# Contact chemistry of a minibinder against a PadR-family protein

A surface that mixes charged, polar and aromatic groups poses a chemical problem: a binder must cover its nonpolar patches while replacing the hydrogen bonds that polar groups lose when water is displaced. The target here, a PadR transcription regulator N-terminal domain-containing protein from Solirubrobacterales, presented such a surface to an 89-residue minibinder.

Target sequence: MPDRSTRDAVAQAAPLPEAQAAAGARGGGRAAGGGDPLVGELRRAGLLPALVLHLLADDRSYGNQLMDRVTEVTAGLVTVNPNTMYPLLRDLEARGLIAGEWEHPERRSRRFYRRTAAGAQEHERLRAALEPRLAAVAAAVTRLQAELDLEPGPGLPPSRP

Starting binder: MFTLEELKRDMRKIAKKGGIDAEKELEAVFKAFELLEKGEFPKEKAKYYKKLLRRIILALNEAAKKKGIDAEVVYENAHDYLSELEKLQ

Modelled complex:
Amino acid sequence: MPDRSTRDAVAQAAPLPEAQAAAGARGGGRAAGGGDPLVGELRRAGLLPALVLHLLADDRSYGNQLMDRVTEVTAGLVTVNPNTMYPLLRDLEARGLIAGEWEHPERRSRRFYRRTAAGAQEHERLRAALEPRLAAVAAAVTRLQAELDLEPGPGLPPSRP
Amino acid sequence: MFTLEELKRDMRKIAKKGGIDAEKELEAVFKAFELLEKGEFPKEKAKYYKKLLRRIILALNEAAKKKGIDAEVVYENAHDYLSELEKLQ
Repeated sequence: MPDRSTRDAVAQAAPLPEAQAAAGARGGGRAAGGGDPLVGELRRAGLLPALVLHLLADDRSYGNQLMDRVTEVTAGLVTVNPNTMYPLLRDLEARGLIAGEWEHPERRSRRFYRRTAAGAQEHERLRAALEPRLAAVAAAVTRLQAELDLEPGPGLPPSRP
Repeated sequence: MFTLEELKRDMRKIAKKGGIDAEKELEAVFKAFELLEKGEFPKEKAKYYKKLLRRIILALNEAAKKKGIDAEVVYENAHDYLSELEKLQ
């Protein structure tokens, strides 16, 4: 049993306003596409692991950088916080799909990840699984634009620097 | 060799610089870290502390982004404790 003071402190903890704001991204006044049910379907089909394995194909990277790059390559449609990214990285590493290395193992440092050969194979599997779902979403958007007499939007900027 | 005391210090520093009034929540989580390192954390409290630590990490992330603080090492190490809490469920 934890001591009484630890239990009391946790039981009396008030909601943190900044934590609620960060966790409540779904409550933003202008809804980003991140809470969209279609994005949720893509996430269930492995969108986030596929993106991470894609981003690690040529360059090593670390968790904060990967979070930024996921936002960048999806034009803000998908955003990730540390409570999503770091457990994902641990799961991918435990499965042998990525390998981590401390930048400076003798001191406080960043952990860089790179994709393994098994990770490349998993990336190919995930791409194949995502392809028909992405095609269906794109077709549905095109049909809706036509039905409503709407112009397609401008193209997205390139995702690569 | 990132120590628990260094993690506590860094989490407090980010909270202070970000204007987060979370001293009680941080102290509760720090005591949880101590109990986890001793193997003495009460299993029935793991779900509650997991939620609390996740909320603190989100608040620190927002503060670090606003203030340009590199919190990579904090997240990496705090998630080790989250993994410990998950194993106790």

All structures and effects on binding described here came from computational prediction, not from experiment. In each round, a script applied several changes to the incumbent, the best design so far. Changed residues always belong to the binder.

## Helices 3 and 4 around target Asn83

Round 1 combined Tyr48→Gln, Arg54→Leu, Ile57→Asn and His79→Phe, and predicted binding was much weaker. Gln48 lost the tyrosine's packing and hydrogen bond at target Val10, while Asn57 gave up packing on target Pro82 and only grazed Asn83. Phe79 still lay against target Tyr86 and Pro87 but could not reproduce the histidine's hydrogen bonds. The losses may have added up, and the starting design remained the incumbent.

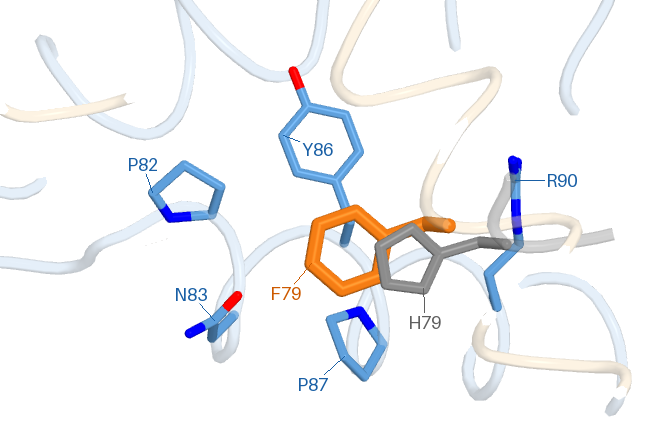
His79→Phe beside target Pro82, Asn83, Tyr86 and Pro87, with the old side chain gray, the new one orange and target residues blue. Only one of the repeated predictions is pictured each time, with dashes for its possible hydrogen bonds; a bond that most other predictions lack is treated as absent in the text.

In round 2, Glu44→Ile, Tyr48→Trp, Arg54→Tyr and Leu58→Asn gave a poorer predicted binder. Asn58 exchanged the leucine's packing for hydrogen bonds to target Asn81 and Asn83, but Trp48, like glutamine before it, lost target Val10. Position 44 made no lasting contact either way. Tyr54 kept the hydrogen bond to target Asn83, which came from the binder's backbone and so needed no particular side chain.

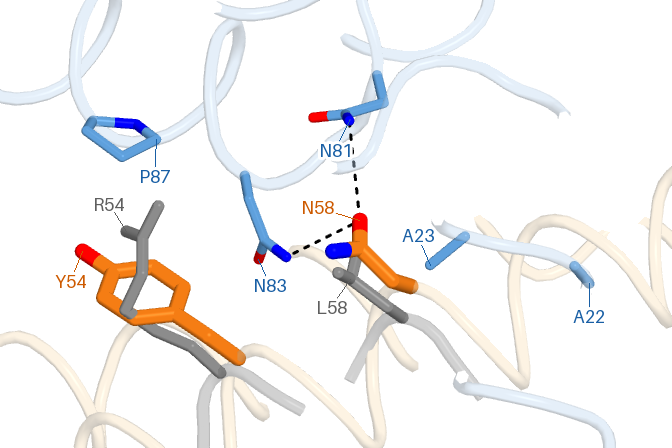
Leu58→Asn and Arg54→Tyr near target Ala23, Asn81 and Asn83.

Leu58→Gly, Tyr75→Phe and His79→Met made the round 3 design less likely to bind, by the model. Glycine left no side chain to pack on target Ala23 and Asn81, and Phe75 retained target Pro82 and Tyr86 but lost Asn64. Met79 replaced the histidine's hydrogen bonds with packing alone. The binder also shifted, further obscuring which change mattered.

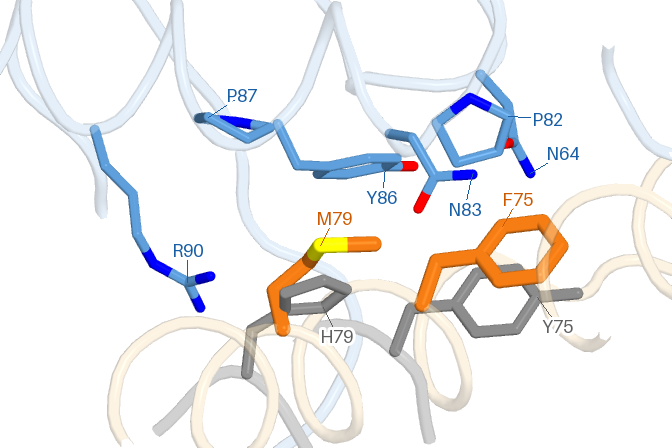
His79→Met and Tyr75→Phe with target Asn64, Pro82, Tyr86 and Pro87.

## The target's arginines and the flanking helices

Round 4 introduced Asp10→Ser, Lys31→Gln, Glu76→Asp and Asp80→Thr, and predicted binding weakened. Gln31 still touched target Thr6, but Ser10 lost the salt bridge to target Arg108, and neither Asp76 nor Thr80 paired with target Arg90. Aspartate keeps glutamate's charge but is one methylene shorter, which probably left Arg90 out of reach. It also lost contact with target Tyr86 and Tyr113.

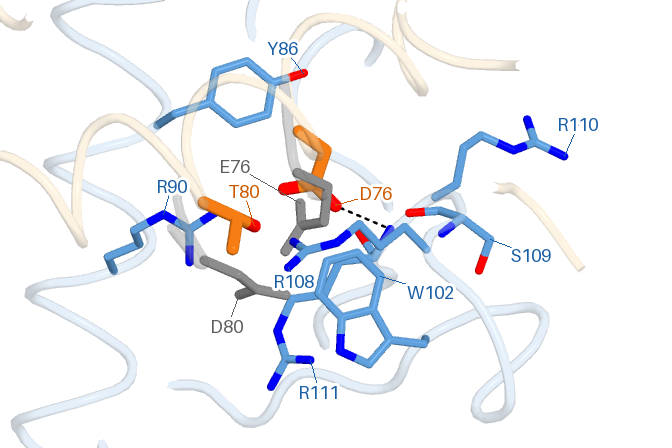
Glu76→Asp and Asp80→Thr among target Tyr86, Arg90, Trp102 and Arg111.

With Glu44→Asp, Tyr49→His, Leu58→Phe and Tyr75→Arg, round 5 produced a far poorer predicted binder. His49 stayed on target Val10, whereas Phe58 kept only target Asn81. Arg75 packed on target Pro82 and Tyr86 and hydrogen-bonded to the latter, but the binder's His79 lost its hydrogen bond to target Asn83. A flexible cation may have been a poor substitute for a ring on this largely nonpolar patch.

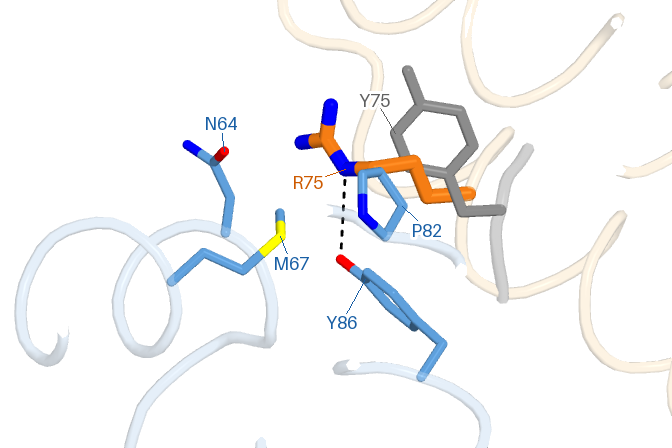
Tyr75→Arg against target Asn64, Met67, Pro82 and Tyr86.

Predicted binding was also weaker in round 6, after Phe2→Met, Gly19→Asp, Arg55→Glu and Leu58→Val. Met2 preserved packing on target Arg108, Asp19 made no stable contact, and Glu55 settled against target Ala19. The shorter Val58 touched target Ala22 instead of Ala23, Asn81 and Asn83. These modest rearrangements did not clearly explain the decline.

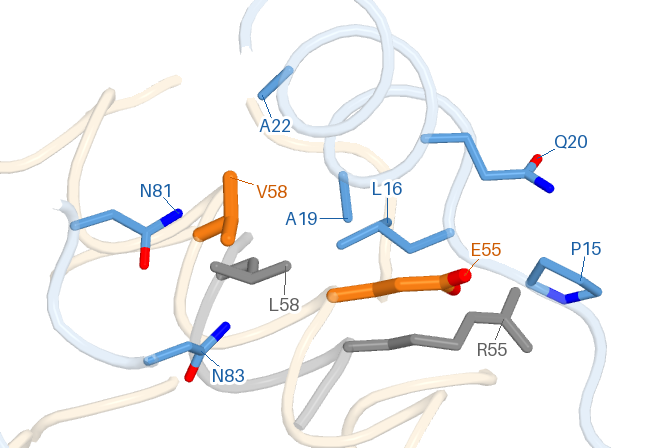
Leu58→Val and Arg55→Glu near target Ala19, Ala22, Asn81 and Asn83.

## The start of helix 4 and its surroundings

Round 7 tested Lys31→Glu, Glu72→Gln and Val73→Glu, which left the design less likely to bind, by the model. Glu31 hydrogen-bonded to target Ser5, and Glu73 kept target Ser109 while losing Arg108. The binder's Glu72 had hydrogen-bonded to target Tyr86 and to the backbone of Gly63 and Asn64. Glutamine, though similar in size, made none of these bonds, suggesting that the site preferred a charged acceptor.

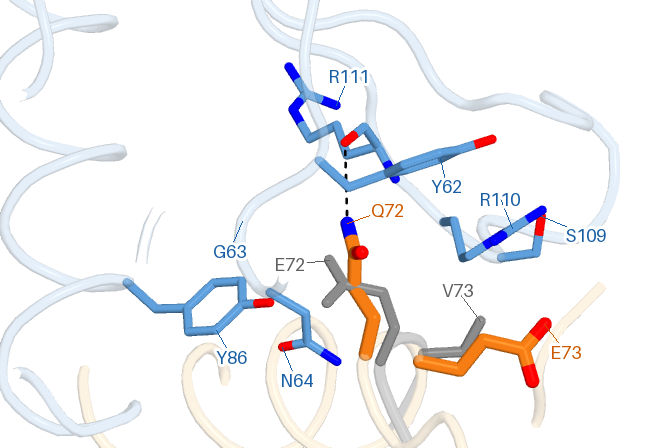
Glu72→Gln and Val73→Glu beside target Gly63, Asn64, Tyr86 and Ser109.

Phe2→Leu, Asp10→Thr, Tyr49→Trp and Leu58→Ser left predicted binding essentially unchanged in round 8, and the incumbent stayed. The salt bridge and firm packing at target Arg108 disappeared, Ser58 only brushed target Asn83, and Trp49 moved from target Val10 to Ala14. In the shifted pose, binder Asp70 hydrogen-bonded to target Asn64 and binder Tyr75 reached target Met67. Either the lost contacts were dispensable or the new ones compensated.

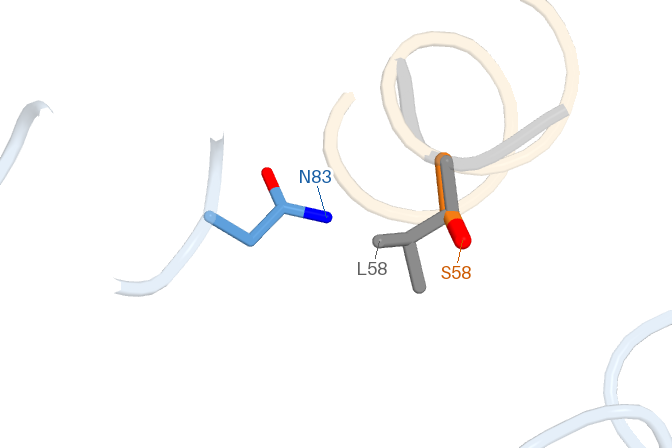
Leu58→Ser near target Asn83, with the old binder laid onto the new pose.

In round 9, Tyr49→Gln, Glu72→Lys and Tyr75→Asn made predicted binding much weaker. Lys72 lost the glutamate's hydrogen bonds and placed a positive charge near target Arg110, where repulsion would be expected. Gln49 let go of target Val10, and the binder shifted. Asn75 hydrogen-bonded to target Asn64 but offered Pro82 and Tyr86 less surface than a ring.

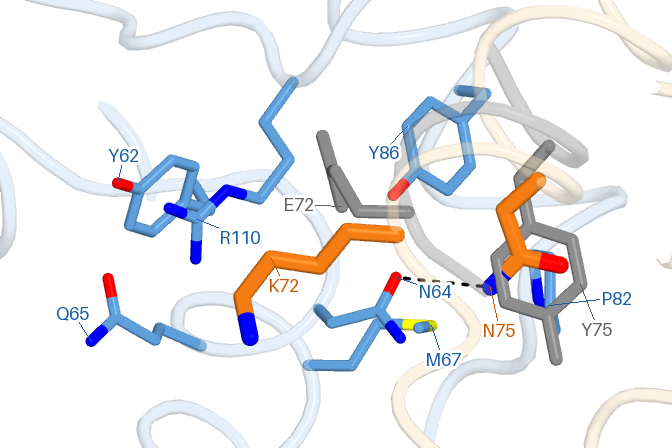
Glu72→Lys and Tyr75→Asn with target Asn64, Pro82, Tyr86 and Arg110.

The round 10 variant, carrying Asp10→Gln, Ala28→Glu, Glu72→Phe and Val73→Asp, was far less likely to bind, by the model. It could not be placed reliably on the target, so its contacts were unknown. Phenylalanine cannot supply the hydrogen bonds that Glu72 had made, which was one plausible cause.

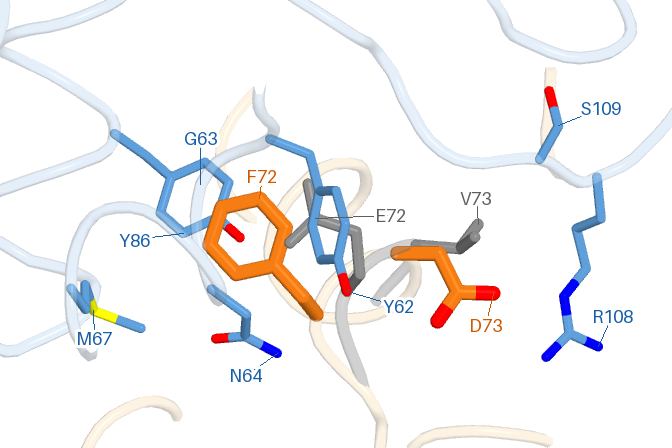
Glu72→Phe and Val73→Asp near target Tyr62, Asn64 and Tyr86, with the variant laid onto the earlier design's pose.

Round 11 brought Glu44→Gln, Asp70→Leu, Glu72→Ser and Tyr75→Phe, yielding a poorer predicted binder. Ser72 only skimmed target Asn64, Tyr86 and Arg110, probably being too short to bridge them. Leu70 made little contact, and Phe75 again lost target Asn64. As the pose shifted, the binder's unchanged Glu76 lost target Arg90 and Trp102.

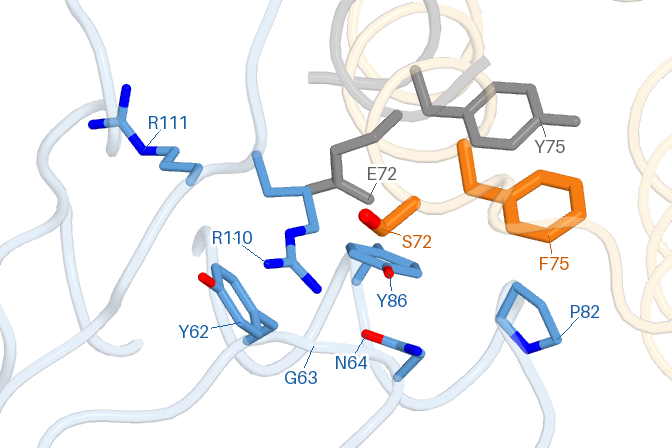
Glu72→Ser and Tyr75→Phe among target Asn64, Pro82, Tyr86 and Arg110.

After Ala28→Ile, Arg55→Leu, Ile57→Arg and Glu72→Gln in round 12, predicted binding was much weaker. No dependable pose emerged. Gln72 had still allowed one in round 7, so the other changes probably contributed, perhaps by putting a charged arginine where isoleucine had packed on target Pro82.

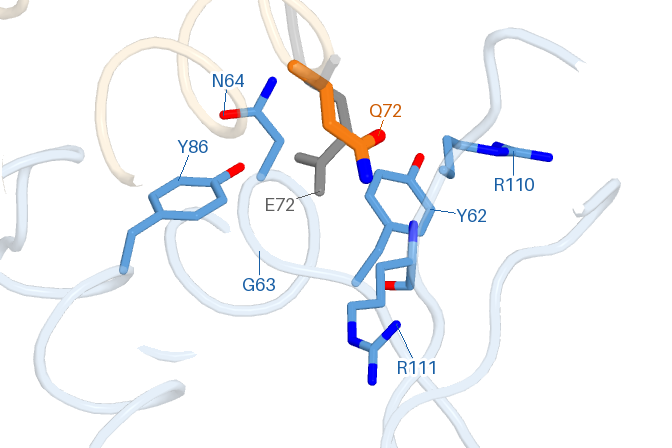
Glu72→Gln near target Gly63, Asn64 and Tyr86, with the variant laid onto the earlier design's pose.

Round 13 combined Phe30→Tyr, Glu72→Asp, Val73→Glu and His79→Met, and gave a better predicted binder that became the incumbent. Asp72 kept hydrogen bonds to target Tyr86 and the Asn64 backbone. The pose shifted, and binder Asp70 gained hydrogen bonds to target Tyr62 and Asn64, perhaps because the shorter acid drew its loop closer. Tyr30 made no lasting contact, Glu73 touched target Ser109, and Met79 packed on target Tyr86 and Pro87. Both Glu73 and Met79 had appeared in poorer variants, and no single change could be credited.

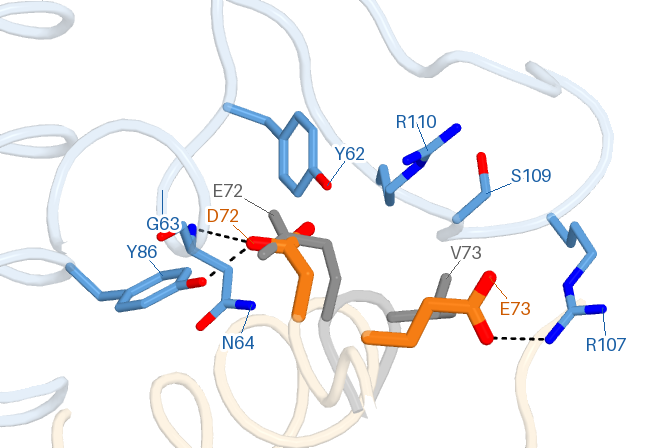
Glu72→Asp and Val73→Glu beside target Tyr62, Asn64, Tyr86 and Ser109.

## The rim of the interface

Applied to this incumbent in round 14, Ala22→Ser, Glu34→Asn and Tyr75→Phe left predicted binding about the same and were not kept. Ser22 and Asn34 had little or no contact with the target. Phe75 lost target Met67 but held Pro82 and Tyr86, and the pose shifted, with binder Glu62 pairing with target Arg26. The ring at position 75 thus seemed to matter more than its hydroxyl.

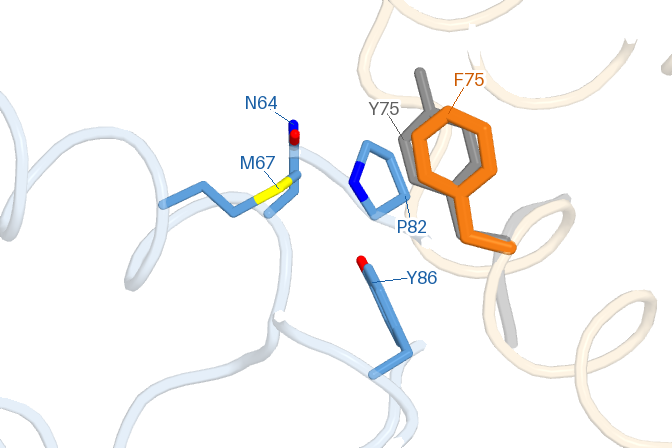
Tyr75→Phe against target Met67, Pro82 and Tyr86.

With Arg54→Lys, Glu62→Phe and Ser83→Glu in round 15, predicted binding was stronger, and all three were carried forward. Lys54 preserved the backbone hydrogen bond to target Asn83, while two previously idle positions became engaged: Phe62 packed on target Glu18, and Glu83 formed a salt bridge with target Arg90. Binder Lys65 also gained a hydrogen bond to target Asn64 and a salt bridge to Asp68. The wider interface plausibly explained the gain, although no contribution was isolated.

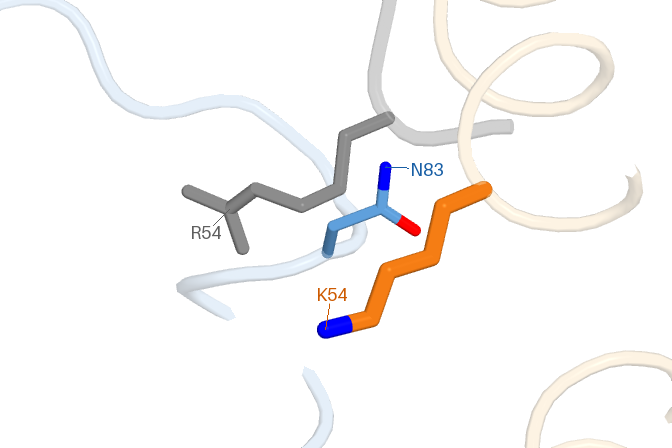
Arg54→Lys beside target Asn83.

## What the target asks of a binder

The round 15 design, which also carried the round 13 changes, was the best overall. It was a far better predicted binder than the start, and its interface was modelled with confidence.

Final binder: MFTLEELKRDMRKIAKKGGIDAEKELEAVYKAFELLEKGEFPKEKAKYYKKLLKRIILALNFAAKKKGIDADEVYENAMDYLEELEKLQ

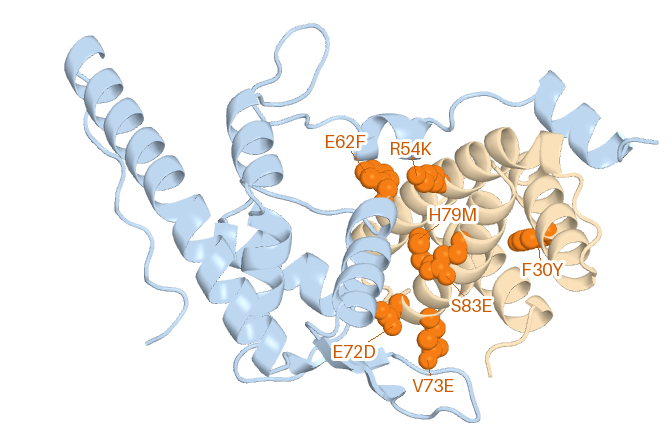
The final complex, with the target pale blue, the binder pale orange and side chains that differ from the start as orange spheres.

The predictions favored an interface carried by binder helix 4, with the caveat that changes were always tested in groups. Position 72 called for a carboxylate, aspartate in the best design, facing target Tyr86 and the Gly63–Asn64 backbone, supported by binder Asp70. Target Arg90 was best met by binder Glu76, Asp80 and Glu83. Position 75 suited an aromatic ring over target Pro82 and Tyr86, and position 79 accepted methionine against Tyr86 and Pro87.

On helix 3, the favored designs kept Tyr48 near target Val10 and Ile57 on target Pro82, and the best added Phe62 and Lys65 at the rim. Position 54 kept its backbone bond with every side chain tried, and Leu58 was replaceable in one context. The predictions argued against neutral or positive residues at 72, a shortened acid at 76, and nonaromatic polar residues at 57 or 75.